# Mutating a nanobody against a Desulfovibrio helix-turn-helix protein

The target was an HTH cro/C1-type domain-containing protein from Desulfovibrio, or possibly one domain of it: MTIEKDPPLSAAVGAIISERRKRMGLTQAQLAEHLDITQDSLSRMEKGIIAPKFSRLQLIADTLGCSVADLFRQQDEPSEQLAKSIAEKISCLPLELQSLVIEQVESTVNTLKKISEK

The starting binder was a nanobody (VHH): QVQLQESGGGLVQPGGSLRLSCAASGRTFGIVYVSWFRQAPGKEREFVAVAFSKTGKVFYADSVQGRFTVSRDDAKNTVYLQMNSLKPEDTAVYYCAIRQRLSPSYYRDYWGQGTQVTVSA

Structure prediction before any mutation:
């Protein structure tokens, strides 16, 4: 059992907000202006000292160009992000037809693996 | 599946002006924001400006605030960067980039090839 404990959820969320803001090139002041909050509030939020209100999460996600769920998770592998998108696209199909999609994916992957091993 | 084409770069004397264009083609739905970045030789890529599609708000790096202006022509799917009072420090390759929402859970970035801006005495 380690001496260290997992960081609080607010710290994890704050770190993700900070990372995504920096990737966009925005300062804390600029993001705070877009969110209509003070820079001090954003600074505390990014440090995990305060948590974003639930009512603000969608605006934060929209501004950062990600889903609300992405604010709570480290960035997924590209294949995992694509899988989520595929799941959304096929959700309107009956389950038996969704299973057929999986069979086609497996067949396609097996074929491509053989090509790439050459 | 979006192609971006920058244009309008060139050589200009200090104090001069240039207008860069970023024309988007292909499947241009769901654009969340458009950004301008620049990169001088041997330096890291630097943020210049970002324009949000929903709100229309534009934010600038401190180094260009007051001298550069972003505008849009939605009918042409084109974003412009008007650069005034140019300085030798503005010399760089300028890139436009977009962030596109393809689905509620999947976003992609697209980058242009860049256009050279040179400001020399």
């Amino acid at each position: 059992m380690t001496i260290e404990k997992d960081p609080p959820l607010s710290a994890a969320v704050g770190a993700i907000i900070s990372e995504r803001r920096k990737r966009m090139g925005l300062t804390q002041a600029q993001l705070a202006e877009h969110l209509d909050i003070t820079q001090d509030s954003l600074s505390r939020m990014e440090k995990g000292i305060i948590a974003p209100k639930f009512s603000r999460l969608q605006l934060i996600a929209d501004t950062l160009g990600c889903s609300v769920a992405d604010l709570f998770r480290q960035q997924d592998e590209p294949s995992e992000q694509l899988a989520k998108s595929i799941a959304e696209k096929i959700s309107c199909l009956p389950l038996e037809l969704q299973s057929l999609v999986i069979e086609q994916v497996e067949s396609t992957v097996n074929t491509l693996k053989k090509i790439s091993e050459k | 599946q979006v192609q971006l084409q920058e244009s309008g770069g060139g050589l200009v004397q200090p104090g001069g002006s240039l207008r860069l264009s970023c024309a988007a083609s292909g499947r241009t739905f769901g654009i969340v924001y458009v950004s301008w970045f620049r990169q001088a030789p041997g330096k890291e890529r630097e943020f210049v400006a970002v324009a949000f599609s929903k709100t229309g708000k534009v934010f600038y790096a401190d180094s260009v605030q007051g001298r550069f202006t972003v505008s849009r022509d939605d009918a042409k799917n084109t974003v412009y960067l008007q650069m005034n009072s140019l300085k030798p420090e503005d010399t760089a390759v300028y890139y436009c980039a977009i962030r596109q929402r393809l689905s509620p859970s999947y976003y992609r970035d697209y980058w242009g090839q860049g256009t050279q801006v040179t400001v020399s005495a």

Residues are numbered sequentially along each chain, without an antibody numbering scheme. The target site included helical residues R20, R23, M24, Q30, E33, H34 and D62 to L64, and loop residues G25, L26 and G65 to S67. The binder's CDR1, CDR2 and nearby framework lay against the target between M24 and H34, while CDR3 reached target G65, C66 and the stretch from Q81 to E88.

All structures and binding effects described here were computed, and none is an experimental finding.

## S103G

In this model, S103G appeared to leave the binder worse at binding the target. S103, in CDR3, had hydrogen-bonded to target S85 and E88, and the mutant could not be placed reliably. Glycine lacks the hydroxyl and loosens the backbone, either of which may have mattered.

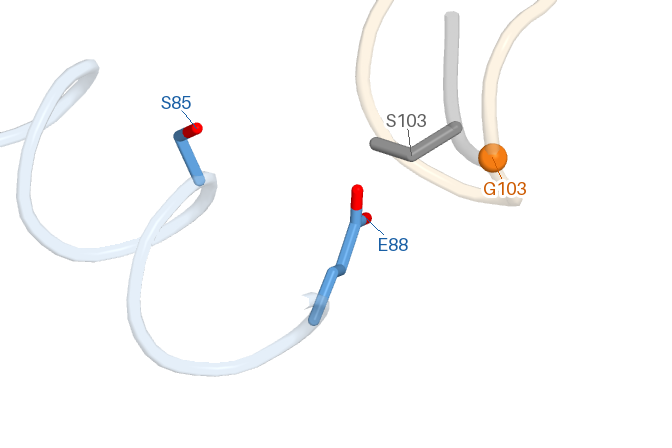
S103G near target S85 and E88, with the old side chain gray, the new one orange and target residues blue. The close-ups each come from a single predicted structure, whose polar contacts are dashed; the description keeps to bonds found in a majority of the models.

## S105G

With S105G, binding was expected to fall sharply relative to the starting design. This CDR3 serine had hydrogen-bonded to target E88, and the mutant's position on the target was uncertain. Glycine may have made the loop too flexible, so the lost bond was not necessarily the cause.

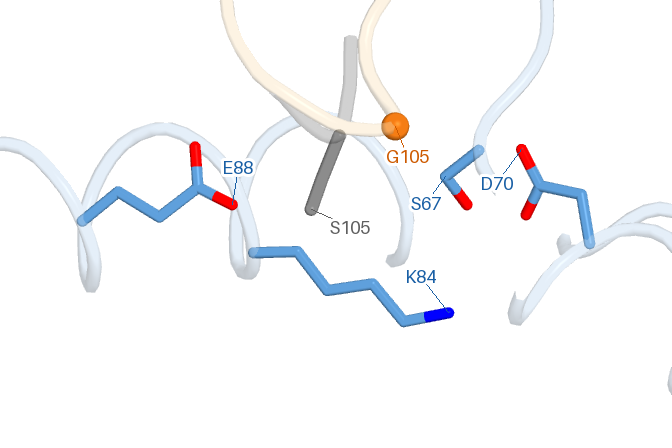
S105G laid onto the earlier design's pose, with target S67, D70, K84 and E88.

## F59Y

The F59Y mutant was a keeper, predicted to bind far better, and became the best design so far. In CDR2, F59 had rested against target L26, Q30, E33 and H34. Tyrosine kept all but the E33 contact and added a hydrogen bond to H34. The gain probably came from giving the histidine a polar partner while preserving the ring's fit.

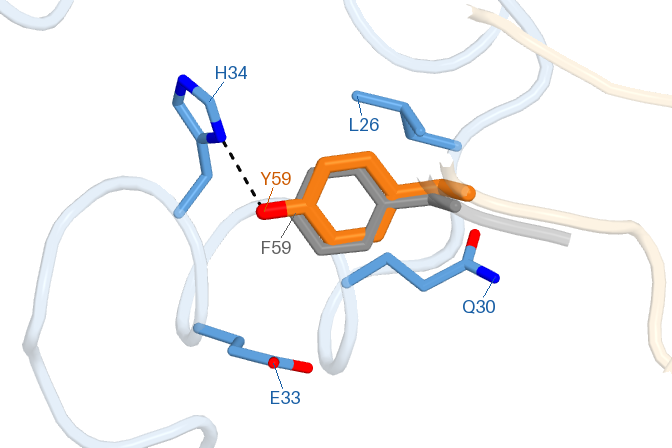
F59Y with target L26, Q30, E33 and H34.

## S105Y and Y106A

Together, S105Y and Y106A appeared in the model to leave binding about the same as with F59Y alone, and were not kept. Binder position 105 traded its hydrogen bond to target E88 for a glancing contact with S67. Alanine at 106 lost the tyrosine's contacts with target Q81 and S85. Unless the effects cancelled, these CDR3 contacts contributed little.

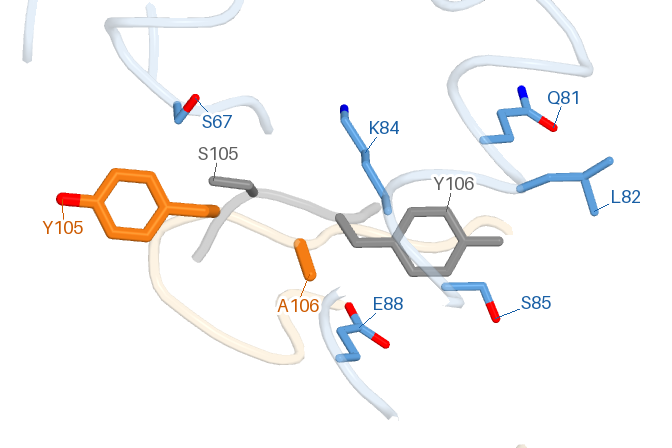
S105Y and Y106A with target S67, Q81, K84, S85 and E88.

## P104F and Y107F

With P104F and Y107F, binding was expected to stay level with the best design so far, and neither was adopted. CDR3 position 104 only grazed target S67 before and after. F107 still lay against target G65 and C66, but lost the tyrosine's S67 contact and its hydrogen bond to the C66 backbone. That bond therefore seemed dispensable, although the paired mutation could have masked a cost.

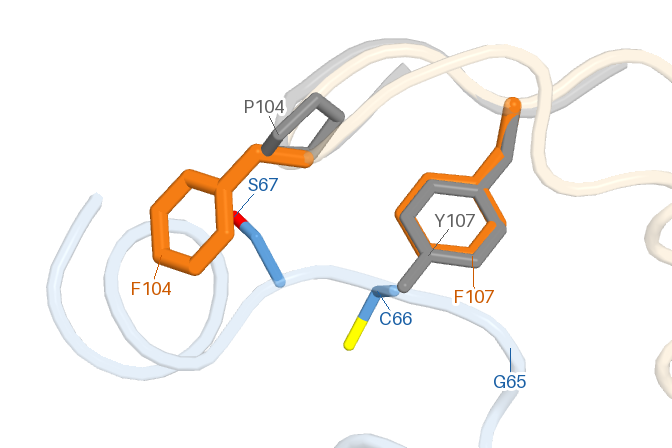
P104F and Y107F with target G65, C66 and S67, the old binder laid onto the new pose.

## Y59W

The Y59W mutant was dropped, with far weaker predicted binding. Y59 had fitted against target L26, Q30 and H34, hydrogen-bonding to the last, whereas the mutant had no dependable placement. Tryptophan is bulkier and holds its polar group elsewhere, so it probably could not reproduce that arrangement.

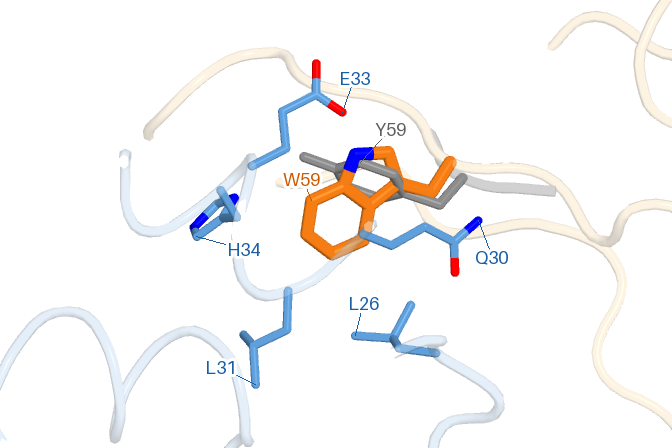
Y59W with target L26, Q30, L31, E33 and H34.

## Y107R

In this model, Y107R left the binder much worse at binding and was discarded. Arginine still touched target G65, C66 and S67, and hydrogen-bonded to the backbone of G65 as well as C66. Elsewhere, binder K57 lost a salt bridge to target E33. The local contacts did not explain the decline, but a flexible, charged chain may be a poor substitute for a flat ring here.

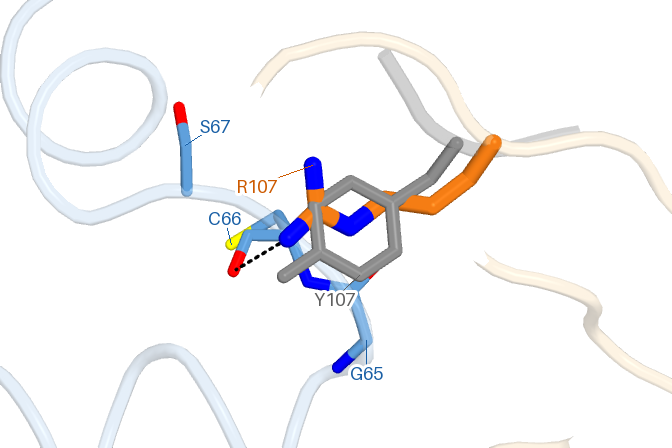
Y107R with target G65, C66 and S67.

## Y59R

With Y59R, binding was expected to drop far below that of the best design so far. No reliable pose replaced the tyrosine's contacts with target L26, Q30 and H34. Although target E33 offered a negative charge nearby, the result suggested that this spot favored a six-membered aromatic ring over a charged partner.

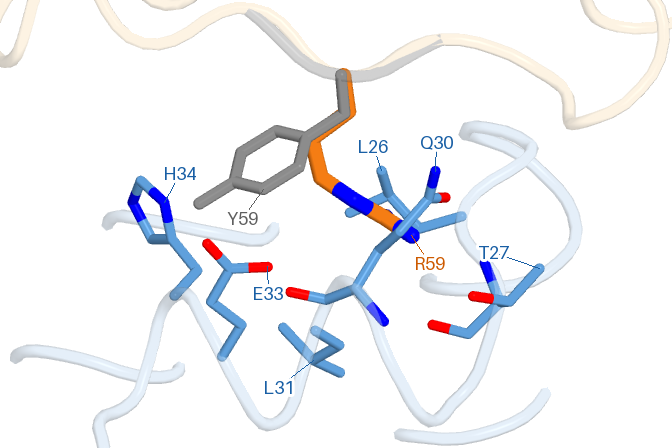
Y59R laid onto the earlier design's pose, with target L26, Q30, E33 and H34.

## R99Y and S103T

The mutant carrying R99Y and S103T was set aside, as it was predicted to bind worse. In CDR3, R99 had touched target G65 and hydrogen-bonded to its backbone, despite lying near the like charge of target R20. Tyrosine removed that pairing, met target D62, G65 and C66, and bonded to the C66 backbone. T103 lost the serine's bond to target E88.

Binder V32, Y33 and V50 gained contacts, but F52 lost target M24, and Y107 lost both its G65 contact and its C66 bond. The interface had rearranged, and neither mutation could be blamed alone.

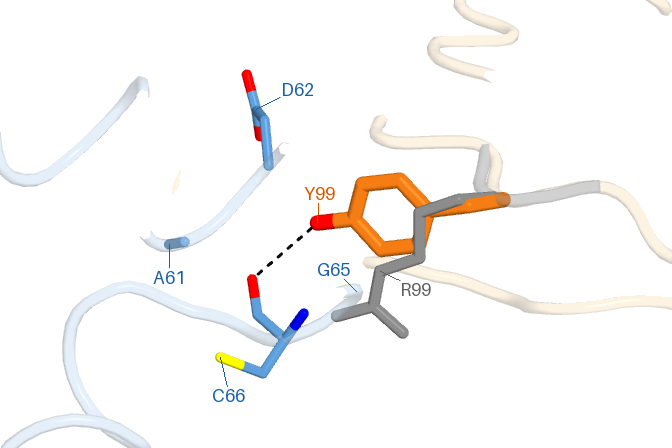
R99Y with target A61, D62, G65 and C66, the old binder laid onto the new pose.

## Y107T

In the model, Y107T appeared to weaken binding greatly and was not kept. Where tyrosine had covered target G65 to S67, the short threonine only brushed G65. Binder R101 gained a hydrogen bond to the target's C66 backbone, and the salt bridge from binder K57 to target E33 was again lost. Taken with the phenylalanine and arginine mutants, this pointed to a need for an aromatic ring at 107.

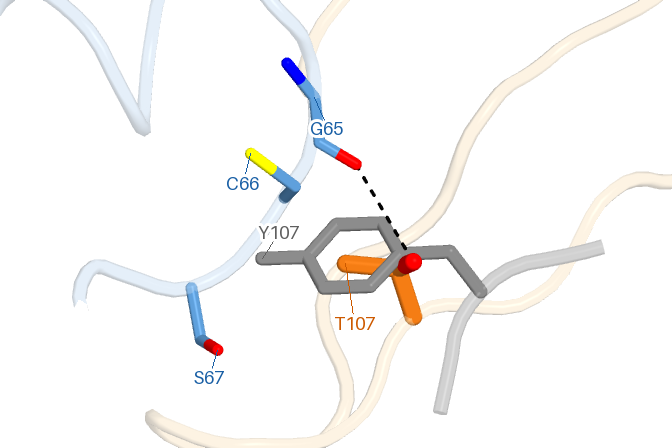
Y107T with target G65, C66 and S67.

## K57N and R99Y

With K57N and R99Y, binding was expected to decrease steeply relative to the best design so far. In CDR2, asparagine lost the lysine's salt bridge to target E33 and hardly reached H34. Y99 touched target G65 without the arginine's backbone bond. Binder Y33 gained a contact with G65, while Y59 lost target L26. Both R99Y mutants had fared worse, which hinted that arginine was useful, though neither isolated its effect.

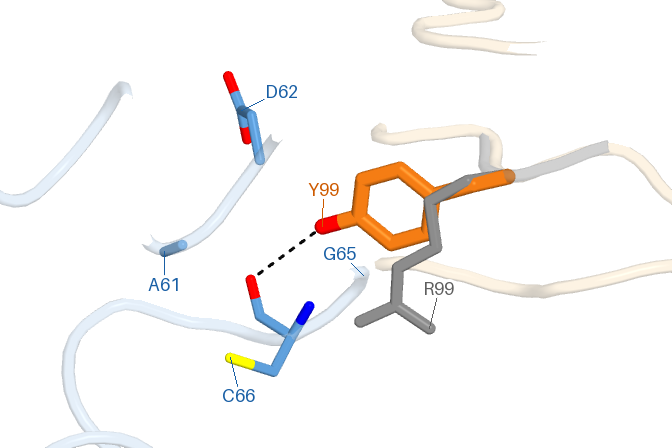
R99Y with target A61, D62, G65 and C66, the old binder laid onto the new pose.

## S105R and D109Q

The mutant with S105R and D109Q was a keeper, predicted to bind better, and joined F59Y in the best design so far. R105 gave up the serine's hydrogen bond to target E88 and only skimmed S67. Position 109, also in CDR3, had no consistent target contact as either residue. The contacts thus left the gain unexplained. A more positive loop or a changed loop shape might have helped, but neither mutation was tested alone.

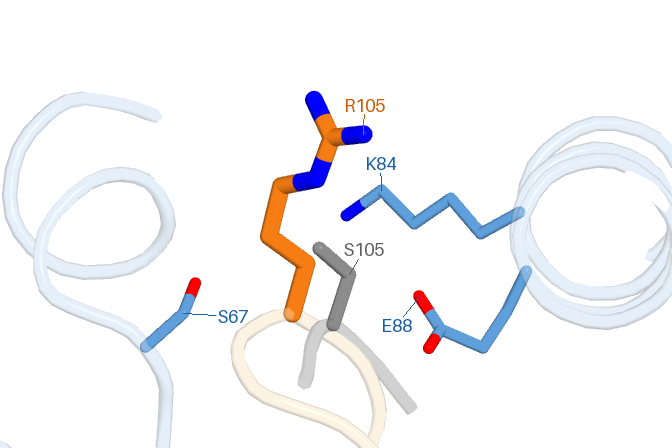
S105R with target S67, K84 and E88.

## Y106S

In this model, Y106S appeared to leave binding no better or worse than the new best design, and was not adopted. By now, binder Y106 had no lasting contact with the target. Serine formed a hydrogen bond to target E88, but an exposed bond competes with water and may add little.

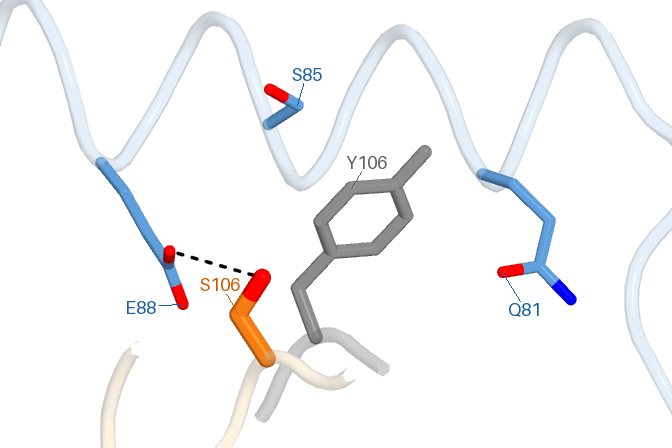
Y106S with target Q81, S85 and E88.

## F52Y

With F52Y, binding was expected to stay about level, so phenylalanine remained. This CDR2 ring had sat against target M24, H34 and T63. Tyrosine bonded to the T63 backbone but lost M24, while binder Y106 picked up target E88. Gains and losses may have balanced: the same added hydroxyl that helped at 59 brought no predicted benefit here.

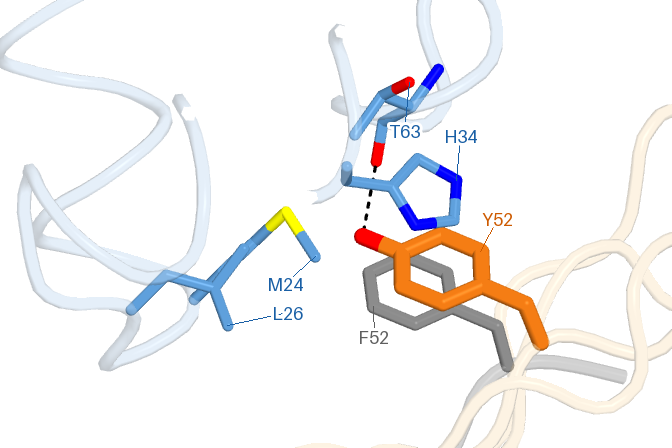
F52Y with target M24, L26, H34 and T63.

## V50I

The V50I mutant brought no predicted gain or loss and was not carried forward. In CDR2, valine had rested on target L26, whereas isoleucine made only light contact with M24 and L26. Binder R108 also came near the like charge of target K89. The extra carbon apparently did not improve the fit on this hydrophobic patch.

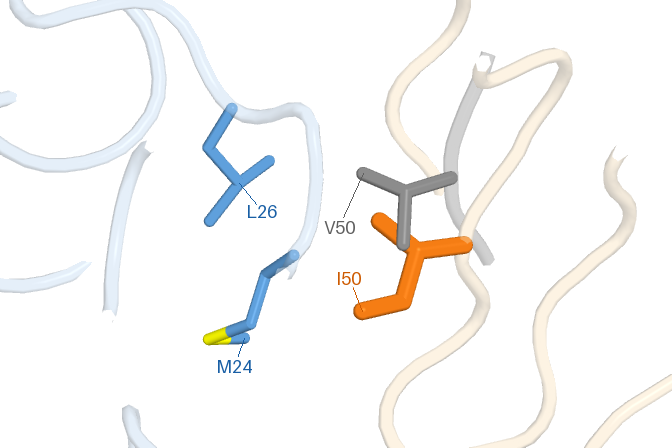
V50I with target M24 and L26.

## F52L and Y59W

In the model, F52L with Y59W left the binder far worse at binding, and both were discarded. L52 scarcely reached target M24, H34 and T63. W59 met target L26, Q30 and H34 but lacked the tyrosine's hydrogen bond. Binder K57 also lost H34, despite new contacts elsewhere from binder V50, Y106 and R108. Y59W alone had already caused a large predicted loss, so the cost of F52L remained unclear.

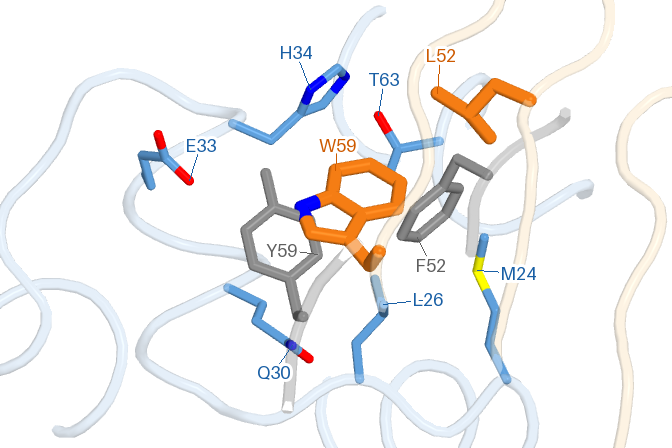
F52L and Y59W with target M24, L26, Q30, E33, H34 and T63.

## Y33L

With Y33L, binding was expected to fall far below that of the best design so far, and tyrosine stayed. In CDR1, Y33 had leaned on target M24, whereas leucine only grazed M24 and T63. Methionine often interacts well with aromatic faces, so a hydrophobic side chain without the ring was probably not enough.

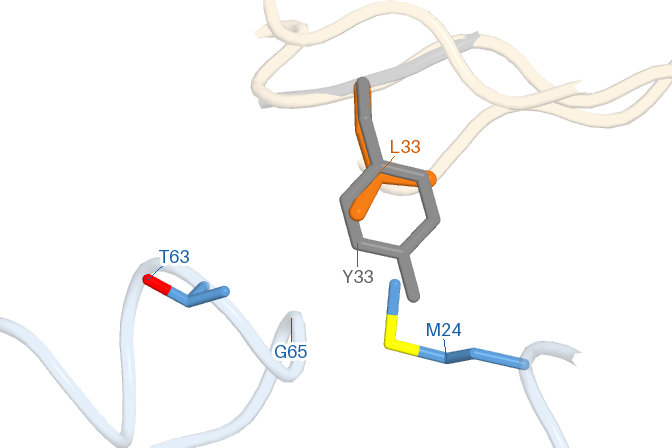
Y33L with target M24, T63 and G65, the old binder laid onto the new pose.

## What the predictions favor at this site

The best design overall carried F59Y, S105R and D109Q: QVQLQESGGGLVQPGGSLRLSCAASGRTFGIVYVSWFRQAPGKEREFVAVAFSKTGKVYYADSVQGRFTVSRDDAKNTVYLQMNSLKPEDTAVYYCAIRQRLSPRYYRQYWGQGTQVTVSA

It was predicted to bind far better than the starting nanobody, with moderate confidence in its modelled interface.

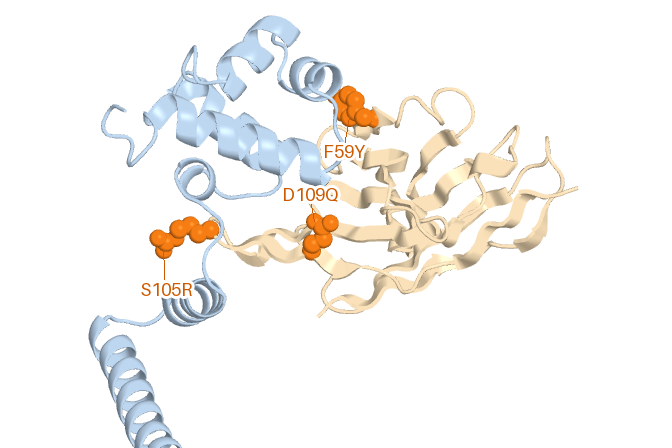
The final complex, with the target pale blue, the binder pale orange and side chains that differ from the start as orange spheres.

The predictions favored aromatic rings at the binder's main contacts. Position 59 was best as tyrosine, lying against target L26 and Q30 and hydrogen-bonding to H34. Y33 covered target M24, and position 107 covered G65 and C66, apparently as either tyrosine or phenylalanine. Both rings also served at 52, beside target H34 and T63.

Around these, binder V50 needed no extra bulk against target L26. Keeping K57 by target H34 and R99 by G65 looked prudent, though the evidence came from double mutants. Framework F47 touched target G25 and the Y60 backbone bonded to Q30, but neither was varied. CDR3 positions 104 to 106 tolerated several substitutions, and R105 with Q109 was favored as a pair.

The changes to avoid were glycine at 103 or 105, tryptophan or arginine at 59, and loss of the ring at 33 or 107. An extra hydrogen bond did not by itself improve predicted binding. The one that accompanied a large gain came from a ring that already fitted its place.